# Interface mutations in a minibinder against haloacid dehalogenase

The target was haloacid dehalogenase from Bacillales.

Target sequence: MMRPQLVLDIGGVLATNLSPLFWRLLAAEANVSEEALYSEYKRQISEHLWTGSISEEQFWEWINKHAPKLSSERARSYIDRSLQPLPALAKIAEWNDIADIHLLSNHLPAWIEPIVKPIRPYLKSVTISSEAALKKPHPEIYARAAAFIPSGSHVLFVDDQEKNIRQAASLGWRTLLADEDGQWISFVLPLLKQES

Starting binder: MTKAQKAVVEAAADYYQAYKAYDKKFKAGIKDSAIAPEFEALILARIVLKKALVNLSIEIDKKEAKEKYKKNKGKPGKQ

Here is the predicted structure of the unmutated complex.
Amino acid sequence: MMRPQLVLDIGGVLATNLSPLFWRLLAAEANVSEEALYSEYKRQISEHLWTGSISEEQFWEWINKHAPKLSSERARSYIDRSLQPLPALAKIAEWNDIADIHLLSNHLPAWIEPIVKPIRPYLKSVTISSEAALKKPHPEIYARAAAFIPSGSHVLFVDDQEKNIRQAASLGWRTLLADEDGQWISFVLPLLKQES
Amino acid sequence: MTKAQKAVVEAAADYYQAYKAYDKKFKAGIKDSAIAPEFEALILARIVLKKALVNLSIEIDKKEAKEKYKKNKGKPGKQ
């Protein structure tokens, strides 16, 4: 029997999401409305950032326009504070004992490096939206990740967003929604072994 | 030391011990289920350390903001 394939999100799965802590810290320091700043980011920047059509440096230029008194170094430090590892990260070696592990994330490589580095020996592939110029739930990024998955494999996809889960399910992948409390973690091994 | 500072020191010590245990097995070529407990312990210790560091950074920010307020409060706005 072929090894099962585990495809994991990063945000909300292996590490906290950047939002809301990053935007809260930024807005408080700059003395601006968090809601207004986040809303403008979603309209102007988010799609371009996560698909790589703007660079990280262009993102910081946009931040500087909206918070000109905030030092560049301090703003960057808010990324580090906001991306904290989650308990599922501690399970990677155990899961890799029986499954090939792939990452599929809407993110920037530089920001997630501290999360990915300690688990890299256990990963078969890493697909990051800003490098692929596509993001979840666009079908093509799933196809990019699937290129590293043997044909006919049993795939378990874990993500914290329903829309991303729905897209994976439409491809015939088994899915597991990552709840905020981490109760999903106990289901991973049973689901992986269910097809062996 | 503050409570936040003490938490960082303790977490860093725990992290270092977990790192040594993991690194010894990793360098010996021990894989899969045989190293998984040490890997889990290492990552859990890193989670605790990261949380302690974030809490300390918030304490530092509050202290800096408080010092800035005291400076400004003591300066008259008189022309």

All structures and changes in binding were computational predictions, not laboratory measurements.

## 1. Y22F and E64D

The model indicated that Y22F with E64D greatly weakened the interface relative to the starting design. Binder Y22, on helix 1, had hydrogen-bonded to target Y122, and binder E64, on helix 2, had formed a salt bridge with target R74. Neither replacement kept a stable contact, probably because phenylalanine lacks the hydroxyl and aspartate has a shorter reach. The starting design was retained.

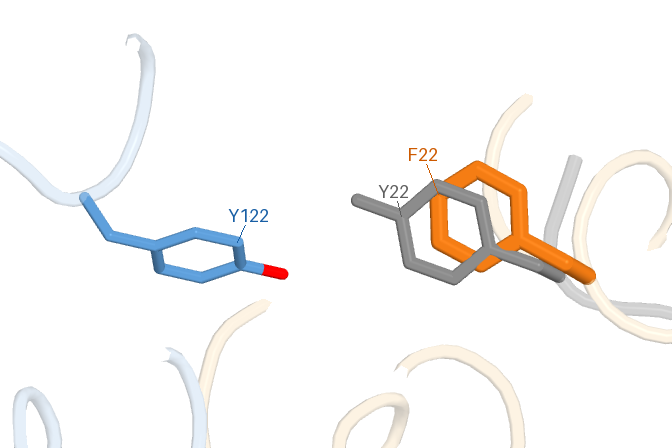
Y22F beside target Y122, with the old side chain in gray, the new one in orange and the target in blue. In every panel, a dashed line is a polar contact in that particular model; some don't hold up in repeat predictions, and the text doesn't count them.

## 2. F39M and I47L

Under F39M and I47L, predicted affinity fell sharply. On binder helix 2, F39 had rested against target A90, A93, I119 and Y122, and I47 against target P85 and L86. The variant could not be placed reliably and was dropped. Both replacements were hydrophobic, suggesting that shape mattered at one or both sites.

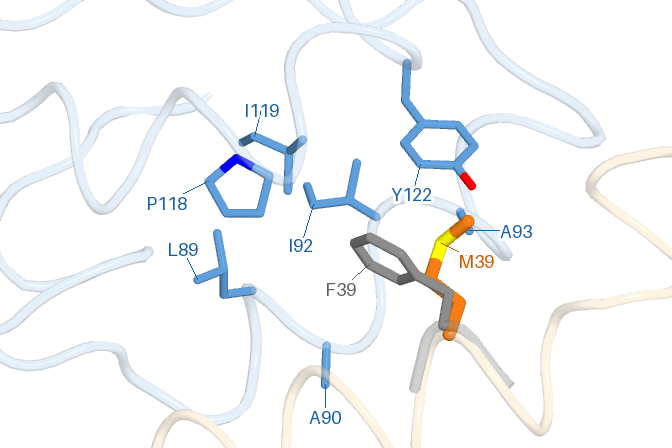
F39M overlaid on the earlier pose, with target residues including A90, A93, I119 and Y122.

## 3. S33K and I43V

For S33K with I43V, computed binding was about level with the starting design. On helix 2, binder S33's backbone hydrogen bond to target D97 gave way to lysine packing against the same residue. The smaller binder V43 still touched target L89 and A90 but no longer reached P118. The pair appeared tolerated but was not carried forward.

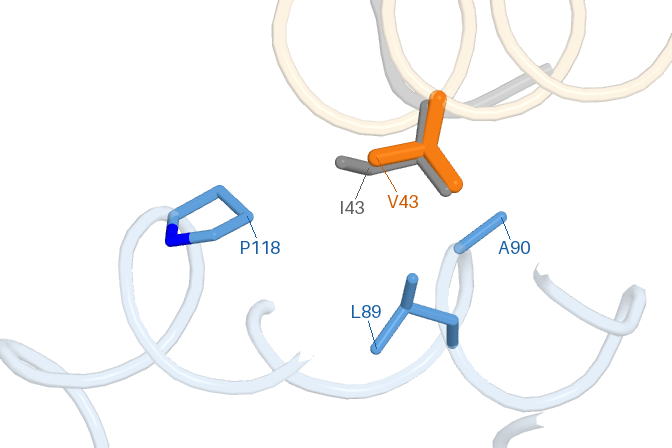
I43V with target L89, A90 and P118.

## 4. F39E and D61Q

F39E with D61Q was predicted to render the binder far less potent at binding than the starting design. No dependable pose emerged, and the pair was discarded. Glutamate would put a charge into the largely nonpolar patch that binder F39 had occupied, while neutral glutamine could not preserve the salt bridges from binder D61, on helix 2, to target R74 and R81. Either could have caused the loss.

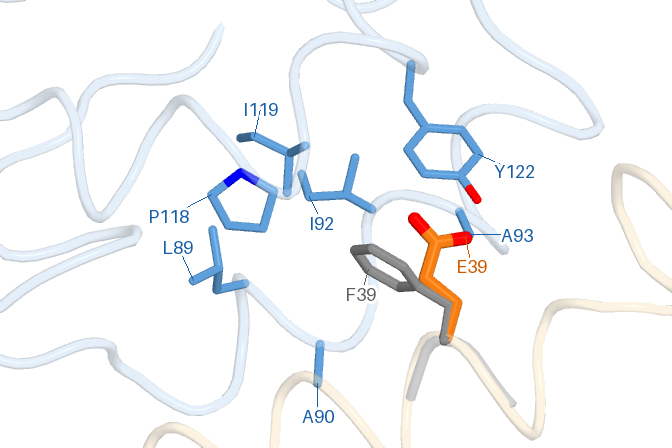
F39E overlaid on the earlier pose, near target A90, A93, I119 and Y122.

## 5. F39L and R46L

The variant carrying F39L and R46L had much lower predicted affinity than the starting design. Binder R46, on helix 2, had hydrogen-bonded to the backbone of target P114 and lain against P118. Leucine could supply neither that side-chain bond nor the broad ring of binder F39, although with the binding mode unresolved, the cause remained uncertain. Neither mutation was kept.

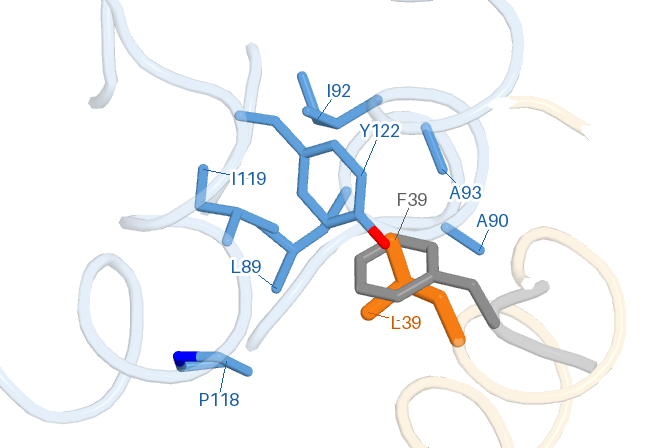
F39L among target residues including A90, A93, I119 and Y122.

## 6. I47K and S57V

Judged against the starting design, I47K with S57V conferred greatly diminished binding in the model. Lysine would bring a charge to the nonpolar target residues P85 and L86. Valine removed the hydroxyl of binder S57, a helix 2 residue that had hydrogen-bonded to target R81. The variant had no reliable pose to support either explanation and was set aside.

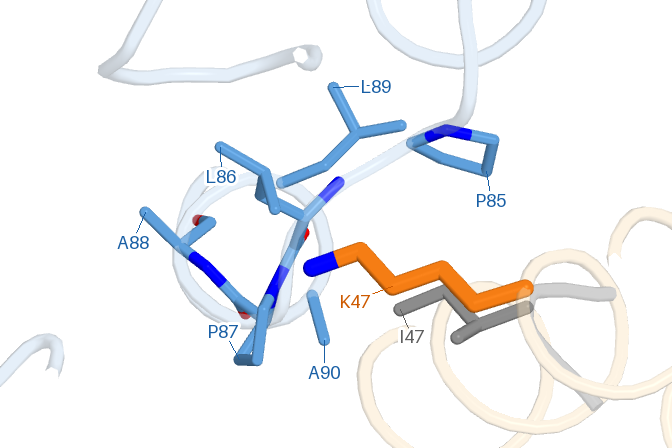
I47K overlaid on the earlier pose, beside target residues P85 through A90.

## 7. Y22E and L44F

According to the model, Y22E with L44F severely weakened the interface. Binder Y22 had bonded to target Y122, and binder L44, on helix 2, had contacted target A90. Glutamate may have been too short for the first contact, or phenylalanine too bulky for the second, but the variant's placement was uncertain. The starting design remained the best so far.

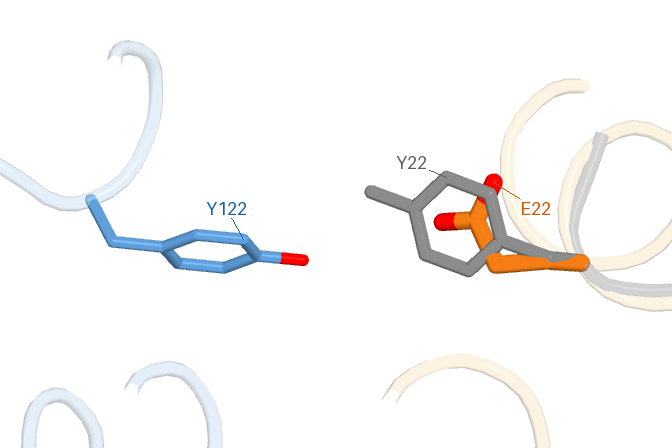
Y22E overlaid on the earlier pose, with target Y122.

## 8. A4P and A36I

Under A4P and A36I, predicted affinity went up. Binder A36, on helix 2, had touched only target A93, whereas isoleucine also reached E94 and D97. Binder position 4, on helix 1, made no stable target contact before or after. The broader packing was therefore the likelier cause, although the mutations were not tested separately. Both were carried forward.

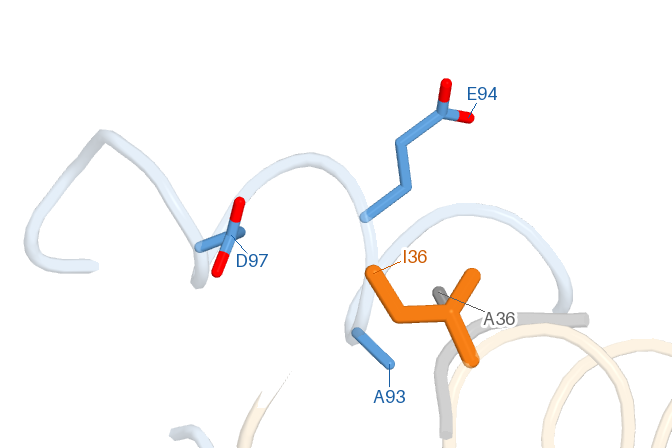
A36I with target A93, E94 and D97.

## 9. E40M and D61L

For E40M with D61L, computed binding showed a large loss relative to the best design so far. Methionine removed a negative charge at binder position 40, on helix 2, that had sat near target E94, while leucine eliminated binder D61's salt bridge to target R81. Losing the bridge may have outweighed any relief of repulsion. The variant lacked a trustworthy pose and was dropped.

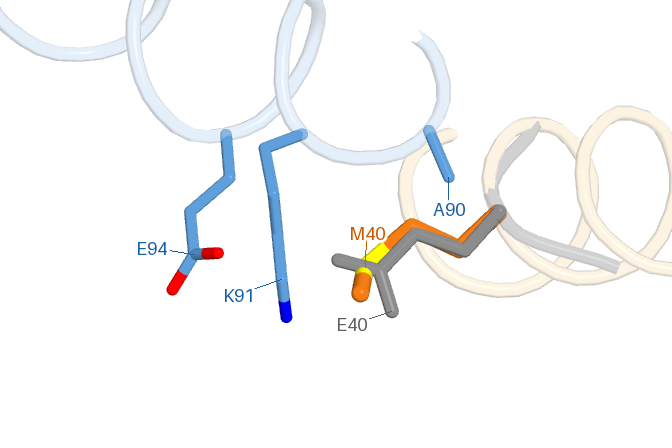
E40M overlaid on the earlier pose, with target A90, K91 and E94.

## 10. Y22Q and L44M

Y22Q with L44M was expected to make binding far weaker than in the best design so far. Binder Y22 had only grazed target Y122, and binder L44 had rested on target A90. The variant adopted a different pose, in which binder Q22 hydrogen-bonded to target Q58 and the backbone of target S53, while binder M44 had no stable partner. The new bonds apparently did not compensate for the shift, and neither mutation was kept.

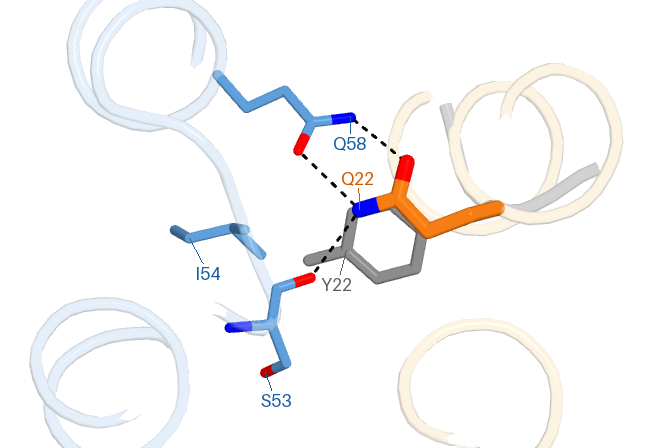
Y22Q with target S53, I54 and Q58, the old binder overlaid on the new pose.

## 11. R46F and K73G

The variant carrying R46F and K73G had higher predicted affinity than the best design so far. Binder position 46 exchanged its contacts with target P114 and P118 for packing against target P85 and L89, a nonpolar surface that plausibly suited an aromatic ring. Binder E64 also regained its salt bridge to target R74. Binder loop position 73 had no lasting target contact in either form, but its contribution could not be excluded. Both mutations were retained.

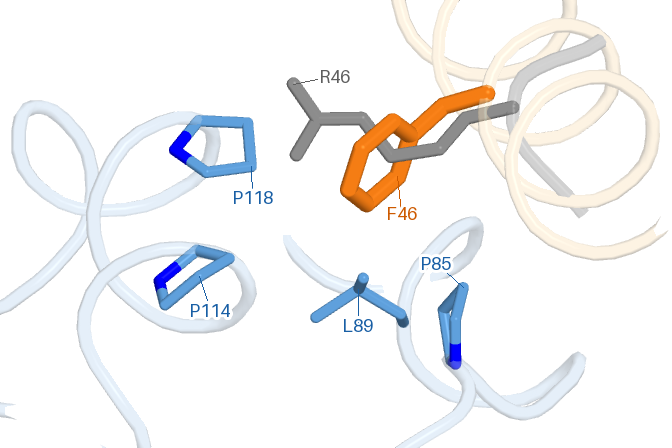
R46F with target P85, L89, P114 and P118.

## 12. D32L and S57A

Judged against the best design so far, D32L with S57A conferred improved predicted binding. Binder D32, on helix 2, had sat near the like-charged target D97, whereas leucine lay against target P121 and Y122. Binder A57 lost serine's hydrogen bond and only brushed target R81. Replacing repulsion with nonpolar contact probably accounted for the gain, and both mutations were carried forward.

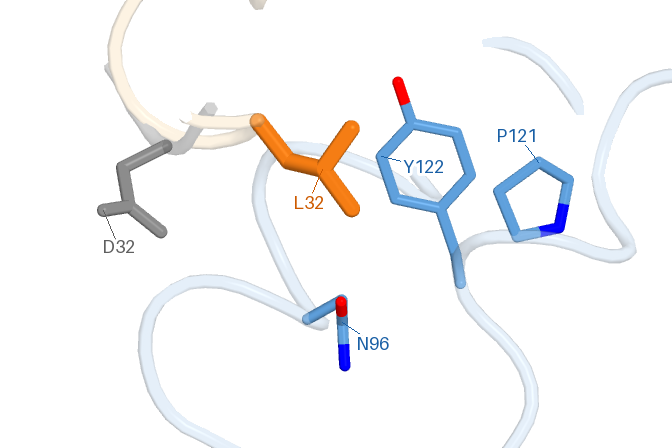
D32L with target N96, P121 and Y122, the old binder overlaid on the new pose.

## 13. F26G and F39L

The model indicated that F26G with F39L greatly weakened the interface. Binder F26, on helix 1, had contacted target P121, and binder F39 had nestled among target A90, I92, A93, I119 and Y122. Removing both rings presumably cost packing, and glycine may also have destabilized the helix. No reliable complex was obtained, and the pair was rejected.

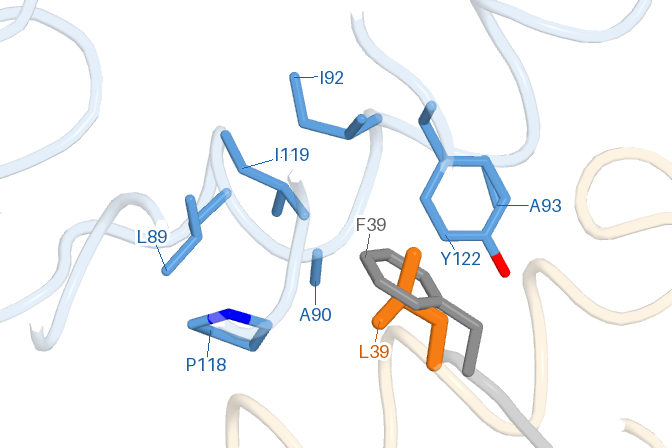
F39L overlaid on the earlier pose, near target A90, I92, A93, I119 and Y122.

## 14. K27S and A57S

Under K27S and A57S, predicted affinity held roughly steady. Binder S57 restored the hydrogen bond to target R81, but binder K50 lost its bond to the backbone of target D80. Binder position 27, on helix 1, formed no stable contact either way. The changes may have offset each other, or each mattered little. The best design so far was unchanged.

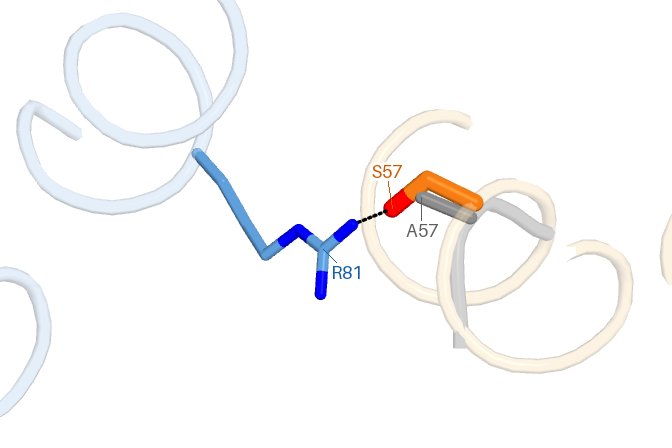
A57S with target R81.

## 15. F39L and N72K

For F39L with N72K, computed binding fell far below the best design so far. The variant could not be positioned with confidence and was dropped. Because binder N72, on helix 2, had no stable target contact, the likelier cause was loss of the F39 ring from the interface, consistent with every earlier replacement of that binder residue.

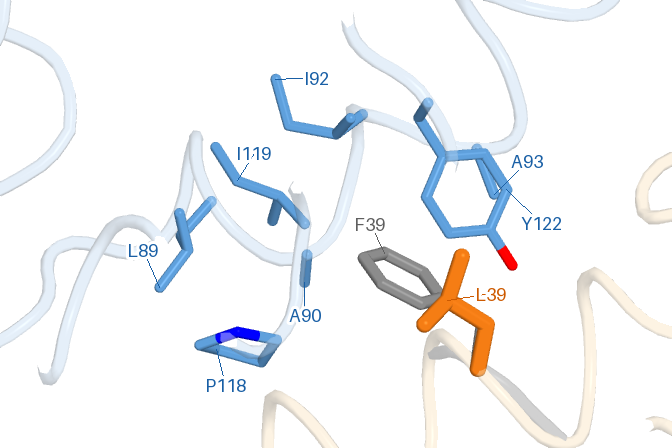
F39L overlaid on the earlier pose, with target residues including I92, I119 and Y122.

## 16. E40A and D61Q

E40A with D61Q was predicted to leave the binder far less potent at binding than the best design so far. Binder E40 had made only marginal contact with target A90, whereas binder D61 had formed salt bridges with target R74 and R81. This pointed toward the loss of aspartate, although no dependable pose emerged and a role for binder E40 remained possible. Neither mutation was kept.

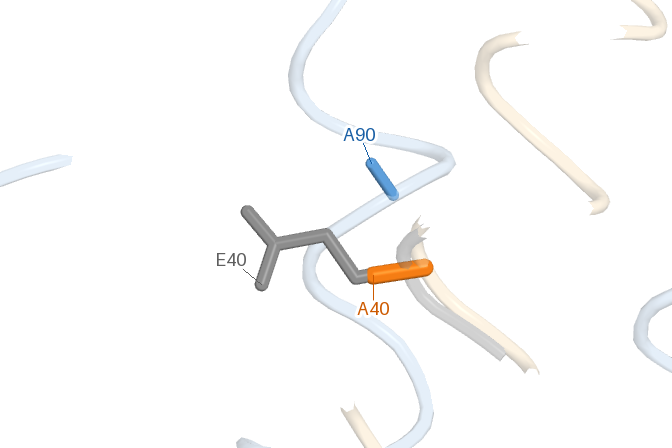
E40A overlaid on the earlier pose, with target A90.

## Overall best design and target preferences

Variant 12 ranked best, carrying A4P, D32L, A36I, R46F, S57A and K73G. Its predicted binding was far better than that of the starting design, and its interface was modelled with confidence.

Final binder: MTKPQKAVVEAAADYYQAYKAYDKKFKAGIKLSAIIPEFEALILAFIVLKKALVNLAIEIDKKEAKEKYKKNGGKPGKQ

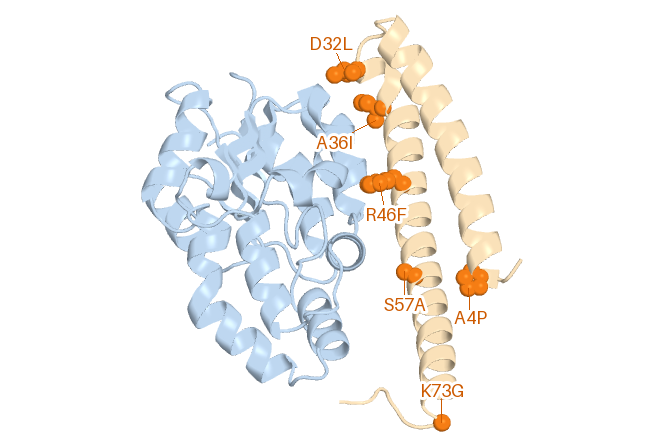
The final complex, with the target in pale blue, the binder in pale orange and side chains that differ from the start as orange spheres.

The predictions favored a hydrophobic face on binder helix 2, centered on F39 against target A90, I92, A93, I119 and Y122. Binder I43, L44 and I47 extended this face, and gains accompanied leucine at 32, isoleucine at 36 and phenylalanine at 46. From helix 1, binder Y22 hydrogen-bonded to target Y122 and binder F26 contacted target P121. Farther along helix 2, the favored design placed K50 by the backbone of target D80, V54 against target R81, and acidic D61 and E64 opposite target R74, with binder D61 also reaching target R81. Binder positions 33, 43 and 57 tolerated the alternatives tried.

Because mutations came in pairs, individual preferences remained inferences. On the binder, the predictions argued against replacing F39, even with leucine or methionine, neutralizing D61, changing Y22, E40, L44 or I47 in the ways tried, and leaving an acidic side chain at position 32 beside target D97.